Target: addiction module toxin, RelE/StbE family, from bacteria.

Target sequence: MVKINWTPQSKNDLIAIADFIAQNSVKYARIQVQRIRERVRQLATFPNSGRIVPELNIPRIREVILGNYRIIYITATDERIDILTIHHSAKLLDI

Starting nanobody, numbered sequentially rather than by an antibody scheme: DVQLVESGGGLVQPGGSLRLSCAASGFIFIIKGMGWFRQAPGKEREFIGAIEGLSGNTYYAVSEKGRFTISRDNSKNTLYLQMNSLRPEDTAVYYCAAGIGSYISSRRGDYDYWGQGTLVTVSS

Predicted structure:
Amino acid sequence: MVKINWTPQSKNDLIAIADFIAQNSVKYARIQVQRIRERVRQLATFPNSGRIVPELNIPRIREVILGNYRIIYITATDERIDILTIHHSAKLLDI
Amino acid sequence: DVQLVESGGGLVQPGGSLRLSCAASGFIFIIKGMGWFRQAPGKEREFIGAIEGLSGNTYYAVSEKGRFTISRDNSKNTLYLQMNSLRPEDTAVYYCAAGIGSYISSRRGDYDYWGQGTLVTVSS
């Protein structure tokens, strides 16, 4: 199994997702955070299970899709992956 | 460590064009949301536009009306601002900024990393 490292960006992305959902339902925010964490945990066993990110086309940078979330990671070493970002398809721009 | 360095500022005549650069280091460039701001003397820092991490979708302040174009070169870790049809009112220090995530905003307070700025002077 490989080690999973959450980068500062990925930690902040997860907090932002949780905070956004919690405005309407703290219970649902917790459920979604747990779904994301579990999908990331599975990468420890199957680090190459994600597809190459089509926007980047870099073999070591991969993604898994969970609902509307793209979980983007890099196979940093043979024994570690780094979670780079968690991206939600419905981006809010505050104007 | 995150570092942003703006360049390309200078003196330009009204109606002229200028391209600013922001050299970035200390993060994976393509996944980071980034923006351009400017600050004229005696005024608050003003949002110009931004580029979303990953997708590369660009957003502009309504007031810019297509005179400015944001682009990036991922191979050089460099963000650009192309400014056309420059006016004396565009005289300001121009800043690039990066958030901690892939998301963008028009609010300066939502950006954690800033360059030192590059001065653009539009004068005859």

Every structure and every effect on binding described here comes from computation, not from an experiment.

## Candidate 1

Problem: What is the predicted binding verdict on S102L, in the nanobody's CDR3?

Solution: Unfavorable: weaker predicted binding. Ser102 only grazes target Gln9, Asp13, Thr85 and His87, yet with leucine there the nanobody cannot be placed reliably. The gap among these residues may be too narrow or too polar for leucine. The starting design remains the incumbent.

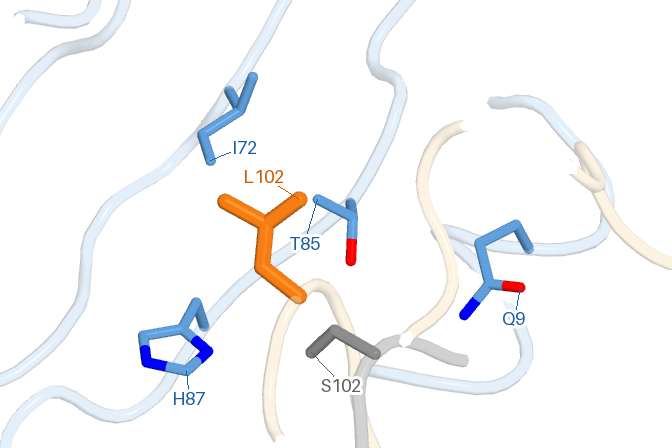
S102L near target Gln9, Ile72, Thr85 and His87, with the old side chain gray, the new one orange and target residues blue. In every panel, a dashed line is a polar contact in that particular model; the text goes by what most predictions agree on, which may be fewer bonds.

## Candidate 2

Problem: Which direction does the modelled affinity move with I100R, in CDR3?

Solution: Sharply upward in the model. Ile100 rests against target Asn12; arginine keeps that contact and adds a hydrogen bond from its own backbone, while binder Arg107 stops packing against target Asp94. The new bond and a more polar side chain plausibly suit this polar stretch of helix. I100R is carried forward.

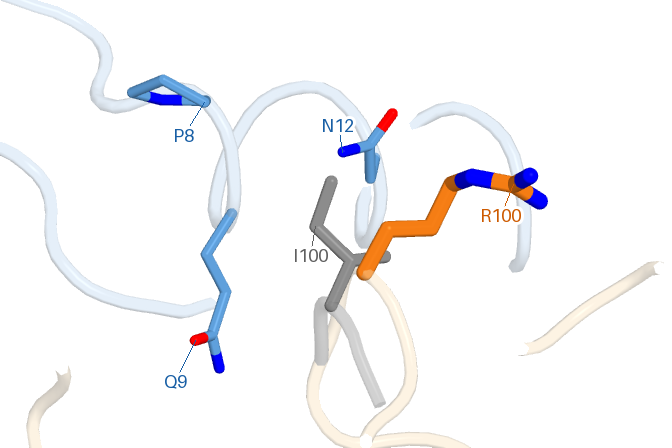
I100R beside target Pro8, Gln9 and Asn12.

## Candidate 3

Problem: Assess whether S105Y, in CDR3, is likely to gain or lose affinity for the target.

Solution: It is predicted to gain affinity. Ser105 scarcely reaches target Ile95, whereas tyrosine packs against it. Covering this hydrophobic side chain with a ring apparently outweighs binder Leu54's lost contacts with target Glu55 and Arg70. S105Y joins I100R in the incumbent.

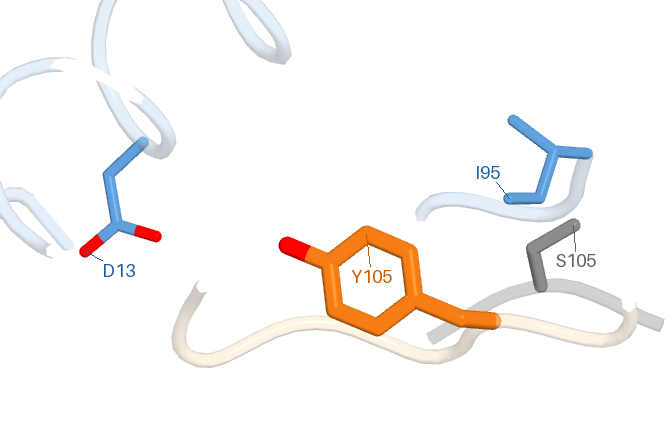
S105Y with target Asp13 and Ile95.

## Candidate 4

Problem: Say whether the variant with I28W in CDR1 and R107M in CDR3 gains or loses predicted affinity.

Solution: It loses a great deal of predicted affinity and is set aside. Ile28 lies against target Leu56 and Leu84; tryptophan keeps Leu84 but trades Leu56 for Ile61 and Ile74. Arg107 brushes target Ile95, while methionine finds no lasting partner, and binder Tyr103 leaves target Ala16. Either the bulky ring or the lost charge could be responsible.

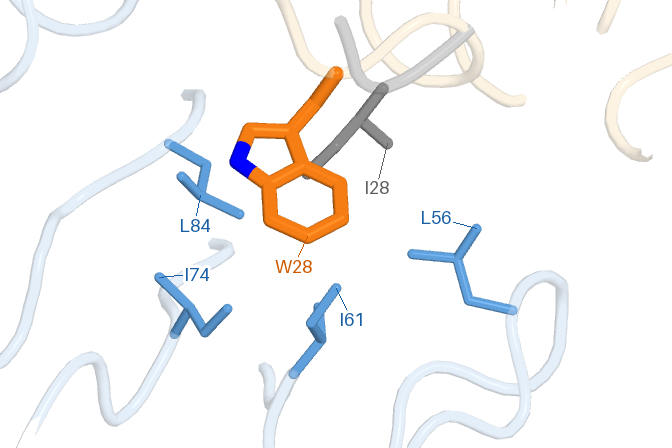
I28W among target Leu56, Ile61, Ile74 and Leu84.

## Candidate 5

Problem: Is computed binding gained or reduced with I28M in CDR1 plus D110V in CDR3?

Solution: Computed binding is reduced, so the incumbent stays. Met28 retains target Leu56 but gives up Leu84, and Val110 lacks the aspartate's faint contact with target Ile95. Binder Leu54 regains target Glu55. Losing hydrophobic contact with Leu84 is a plausible cost, although neither substitution is tested alone.

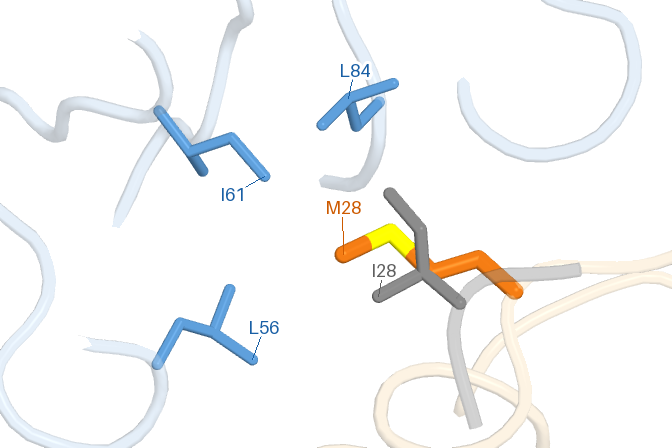
I28M with target Leu56, Ile61 and Leu84.

## Candidate 6

Problem: What is the predicted binding verdict on S102K, in CDR3?

Solution: Very unfavorable: much weaker predicted binding. The incumbent's Ser102 hydrogen-bonds to target Asp13 through both backbone and side chain. Lysine might seem a natural partner for that acid, but it yields no dependable model of the complex. As with leucine, size is the likely obstacle, and serine stays.

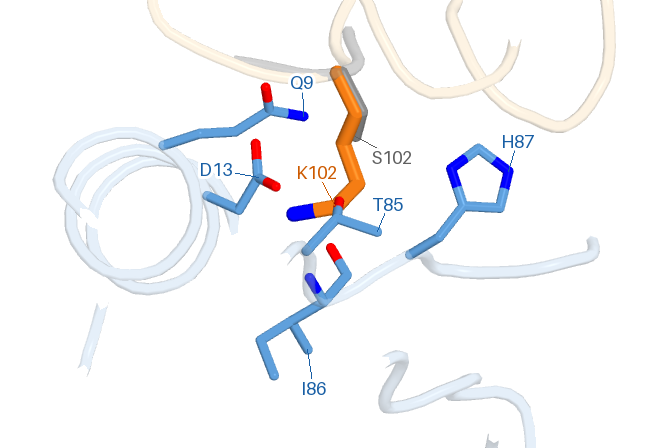
S102K laid onto the incumbent's pose, near target Gln9, Asp13, Thr85 and His87.

## Candidate 7

Problem: Which direction does the modelled affinity move with Y103N, in CDR3?

Solution: Downward in the model. Tyr103 packs against target Asp13, Ala16, Ile17, His87 and Leu93 and hydrogen-bonds to the backbone of Ile86 and His88. Asparagine, probably too short for this site, merely skims His87 and His88. The nanobody shifts: its Leu54 meets target Leu56, but its Arg100 and Ile30 leave target Asn12 and Glu55, respectively. Tyrosine is retained.

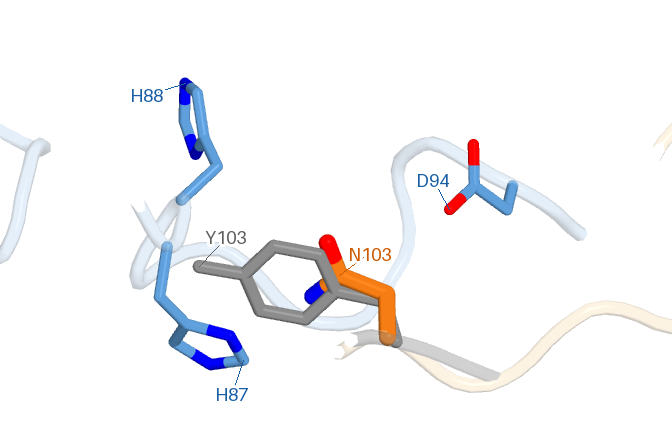
Y103N near target His87, His88 and Asp94, with the old binder laid onto the new pose.

## Candidate 8

Problem: Assess whether I30V, in CDR1, is likely to gain or lose affinity.

Solution: Likely neither; predicted affinity roughly holds. Ile30 contacts target Glu55 and Leu56, and the shorter valine keeps only Leu56. This suggests that the hydrophobic contact is the more useful one. With no clear gain, the incumbent keeps isoleucine.

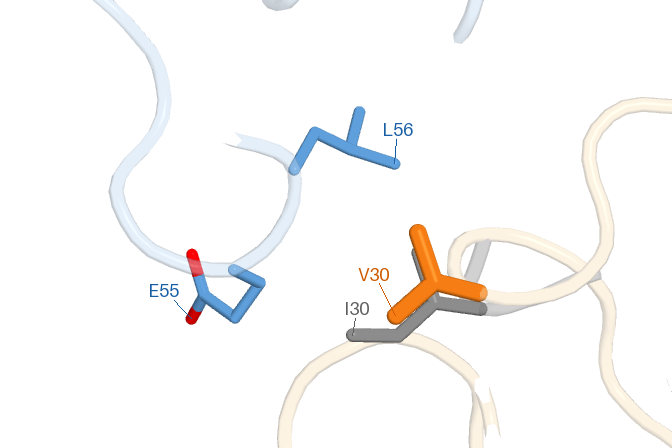
I30V beside target Glu55 and Leu56.

## Candidate 9

Problem: Say whether the variant with I31V in CDR1 and R100K in CDR3 gains or loses predicted affinity.

Solution: It loses predicted affinity heavily and is dropped. Val31 keeps the backbone hydrogen bond to target Gln9 and the contact with Thr85, but lacks isoleucine's packing against Gln9 and Leu84. Lys100 engages target Asn12 just as arginine does. The contacts point toward position 31, though a contribution from lysine cannot be excluded.

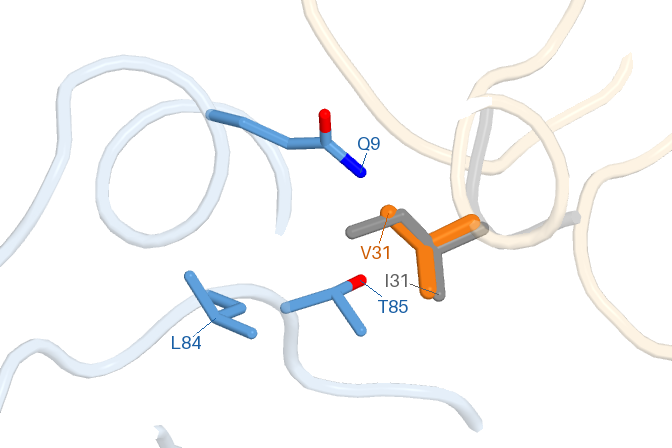
I31V with target Gln9, Leu84 and Thr85.

## Candidate 10

Problem: Is computed binding gained or reduced with G53K and L54K, both in CDR2?

Solution: Computed binding is greatly reduced. Gly53 sits at the edge of target His87, and Leu54 lies against target Ile72 and His87. With both lysines, no trustworthy binding arrangement emerges. Crowding, lost hydrophobic contact or positive charge near target Arg70 could each contribute. Neither substitution is kept.

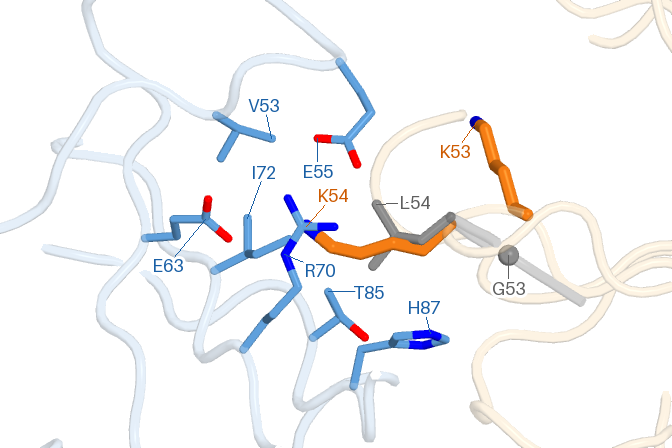
G53K and L54K laid onto the incumbent's pose, near target Glu55, Arg70, Ile72 and His87.

## Candidate 11

Problem: What is the predicted binding verdict on G101P, in CDR3?

Solution: Strongly unfavorable: far weaker predicted binding. Gly101 makes only glancing contact with target Gln9 and Asp13, but proline leaves the nanobody's placement uncertain. Its ring adds bulk and restricts the backbone, which may keep the loop from lying close to the target helix. Glycine stays.

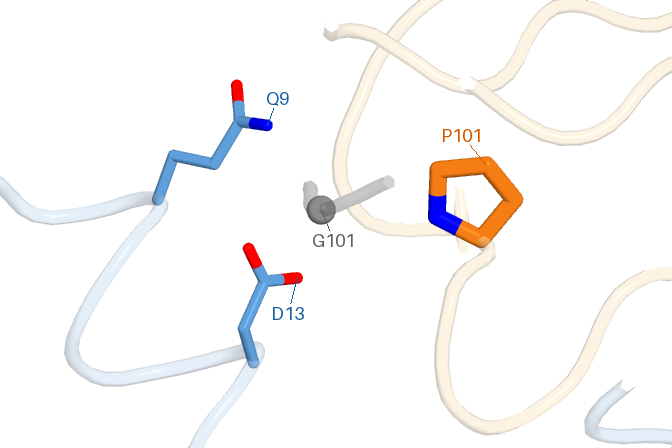
G101P laid onto the incumbent's pose, beside target Gln9 and Asp13.

## Candidate 12

Problem: Which direction does the modelled affinity move with E52S in CDR2 and D110N in CDR3?

Solution: Upward in the model. Glu52 packs against target His87 and Leu92, whereas serine has no persistent contact; Asn110, like aspartate, only grazes target Ile95. Binder Ser55 gains a hydrogen bond to target His87 and binder Tyr103 reaches Ile95, though binder Ser102 loses its side-chain bond to target Asp13. A smaller residue at 52 may let its neighbors settle, or shedding negative charge may help, but neither substitution can be credited alone. Both join the incumbent.

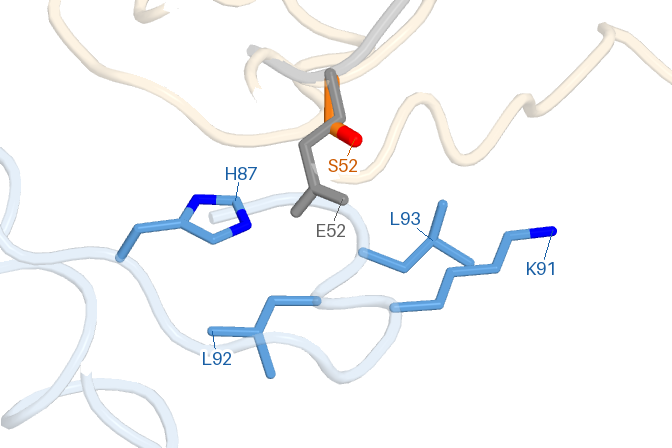
E52S with target His87, Lys91, Leu92 and Leu93.

## Candidate 13

Problem: Assess whether N57E, in CDR2, is likely to gain or lose affinity.

Solution: It is expected to lose affinity, so asparagine stays. Both side chains rest against target Lys91, and glutamate forms no salt bridge despite its opposite charge. Binder Tyr103 loses contact with target His87 and Ile95. The cost may be indirect, since the local contacts do not explain it.

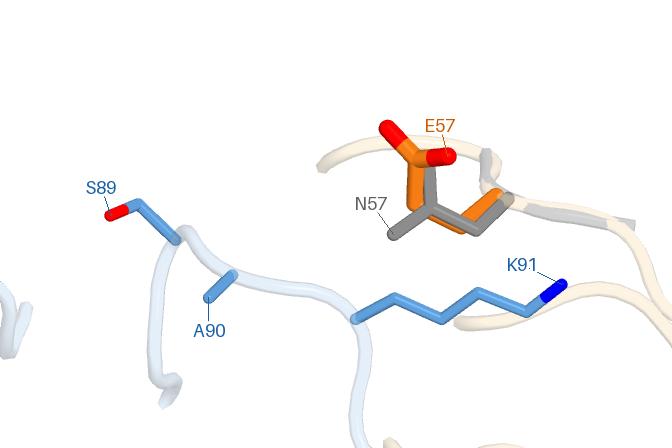
N57E near target Ser89, Ala90 and Lys91.

## Candidate 14

Problem: Say whether Y59L, in CDR2, gains or loses predicted affinity.

Solution: Neither; predicted affinity is about unchanged. Tyr59 lies against target Lys91 and Leu93, while leucine holds neither, and binder Tyr103 loses target Ile17. These contacts seem to add little, or their loss is offset in some unseen way. The incumbent keeps tyrosine.

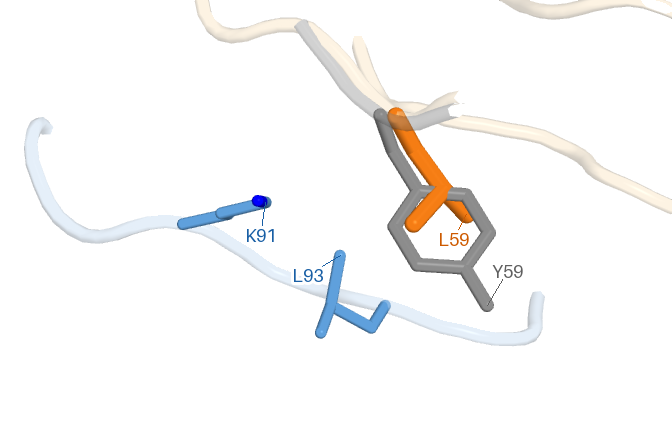
Y59L with target Lys91 and Leu93.

## Candidate 15

Problem: Is computed binding gained or reduced with Y103D, in CDR3?

Solution: Computed binding is reduced. Tyrosine spans the target from Asp13, Ala16 and Ile17 in the helix to His87, His88, Leu92 and Ile95. Aspartate gives up that packing and the hydrogen bonds to the target backbone, touching Leu93 instead and bringing a like charge near Asp13. Lost contact and repulsion probably both count, and Tyr103 remains.

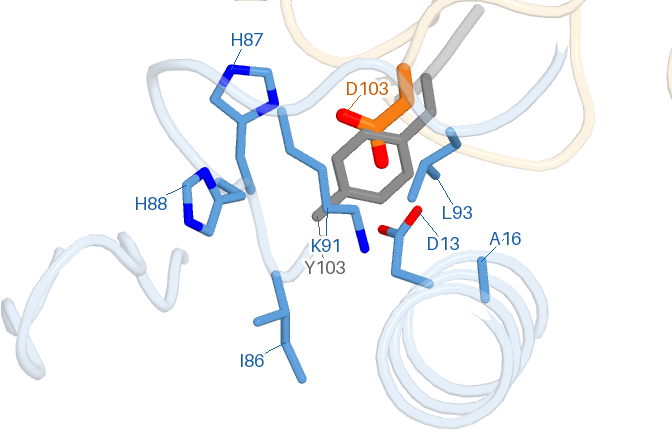
Y103D among target Asp13, Ala16, Ile86, His87, His88 and Leu93.

## Candidate 16

Problem: What is the predicted binding verdict on G101K, in CDR3?

Solution: Very unfavorable: much weaker predicted binding. Glycine lightly touches target Gln9 and Asp13, whereas the lysine variant has no convincing fit to the target. Since flexible lysine fares as poorly as rigid proline, the position may need glycine's small size or backbone freedom. The incumbent stands.

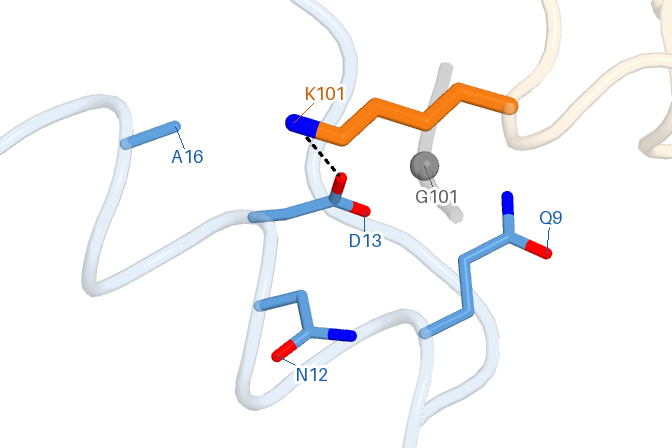
G101K laid onto the incumbent's pose, near target Gln9, Asn12, Asp13 and Ala16.

## Candidate 17

Problem: Which direction does the modelled affinity move with S102H and Y103R, both in CDR3?

Solution: Steeply downward in the model, and neither is kept. His102 trades serine's hydrogen bonds with target Asp13 and His87 for a bond to the Ile86 backbone and packing against His87. Arg103 leaves tyrosine's site for the target's terminal loop, bonding to the backbone of Lys91 and Leu93, touching Leu92 and forming a salt bridge with Asp94. Binder Ser55 and Arg100 lose target His87 and Asn12, respectively. The new contacts apparently cannot replace the old network.

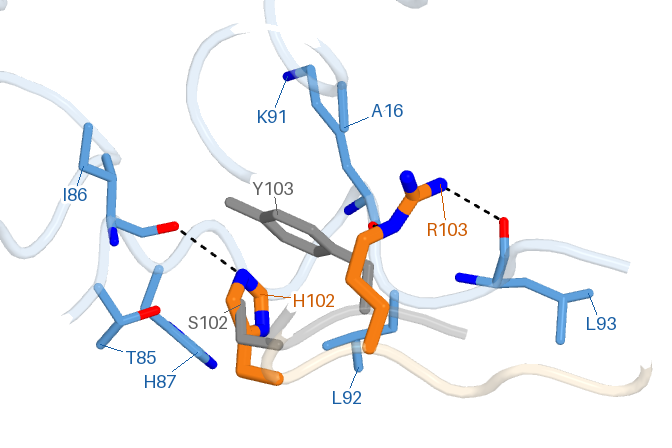
S102H and Y103R with target Ala16, Ile86, His87, Lys91, Leu92 and Leu93.

## Candidate 18

Problem: Assess whether G101S, in CDR3, is likely to gain or lose affinity.

Solution: It is predicted to lose affinity. Serine adds a faint touch on target Asn12 to glycine's on Gln9 and Asp13, while binder Tyr103 loses target Ile95. The penalty is milder than with proline or lysine, consistent with a tight spot where even a small side chain is costly. Glycine is retained.

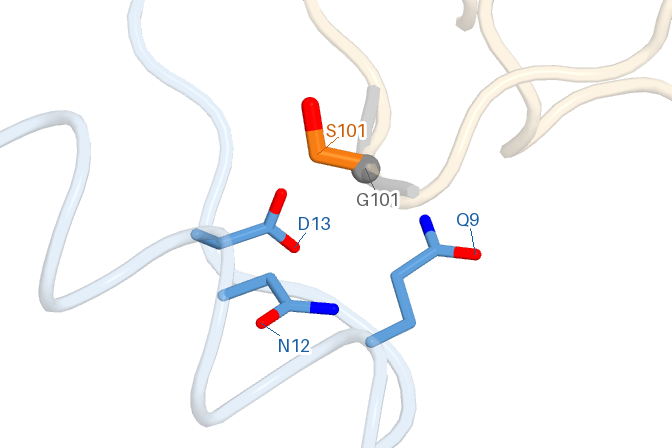
G101S beside target Gln9, Asn12 and Asp13.

## Candidate 19

Problem: Say whether I31P, in CDR1, gains or loses predicted affinity.

Solution: It loses predicted affinity by a wide margin. Proline keeps the backbone hydrogen bond to target Gln9 and contact with Leu84 and Thr85, but no longer packs against Gln9. The nanobody moves, gaining CDR3 contacts with target Lys91, Leu92 and Asp94 while losing hydrogen bonds to Asn12 and His87 and packing against Glu55. Isoleucine may help set the binding orientation, and it stays.

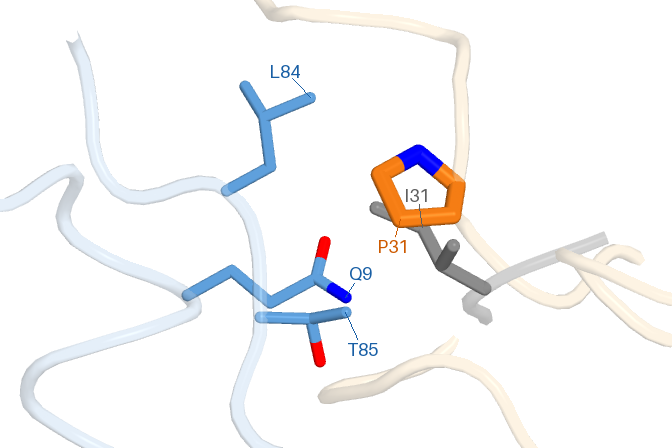
I31P with target Gln9, Leu84 and Thr85.

## What the target wants

The best design overall is candidate 12, which carries E52S, I100R, S105Y and D110N. It is predicted to bind far better than the start, with a confidently modelled interface.

Final sequence: DVQLVESGGGLVQPGGSLRLSCAASGFIFIIKGMGWFRQAPGKEREFIGAISGLSGNTYYAVSEKGRFTISRDNSKNTLYLQMNSLRPEDTAVYYCAAGRGSYIYSRRGNYDYWGQGTLVTVSS

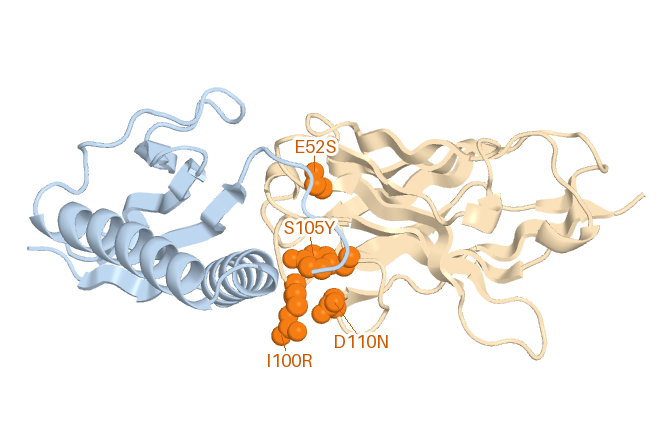
The whole final complex, with the target pale blue, the binder pale orange and side chains that differ from the start as orange spheres.

The predictions favor a CDR3 built around Tyr103, whose ring bridges the target's helix and terminal region while its hydroxyl bonds to the backbone of target Ile86 and His88. Beside it, they favor glycine at 101, a small polar serine at 102, arginine at 100 against target Asn12, and an aromatic ring at 105 over target Ile95.

In CDR1, they favor isoleucine at 31 against target Gln9, Leu84 and Thr85, probably isoleucine at 28, and either isoleucine or valine at 30. In CDR2, paired substitutions tentatively support a small residue at 52 and leucine at 54, with binder Ser55 bonding to target His87; position 59 tolerates leucine.

The predictions disfavor added bulk at 101 or 102, proline at 31, short polar replacements for Tyr103 and paired lysines at 53 and 54. Nor do they reward a charge merely because an opposite one is nearby, as lysine at 102 and glutamate at 57 show.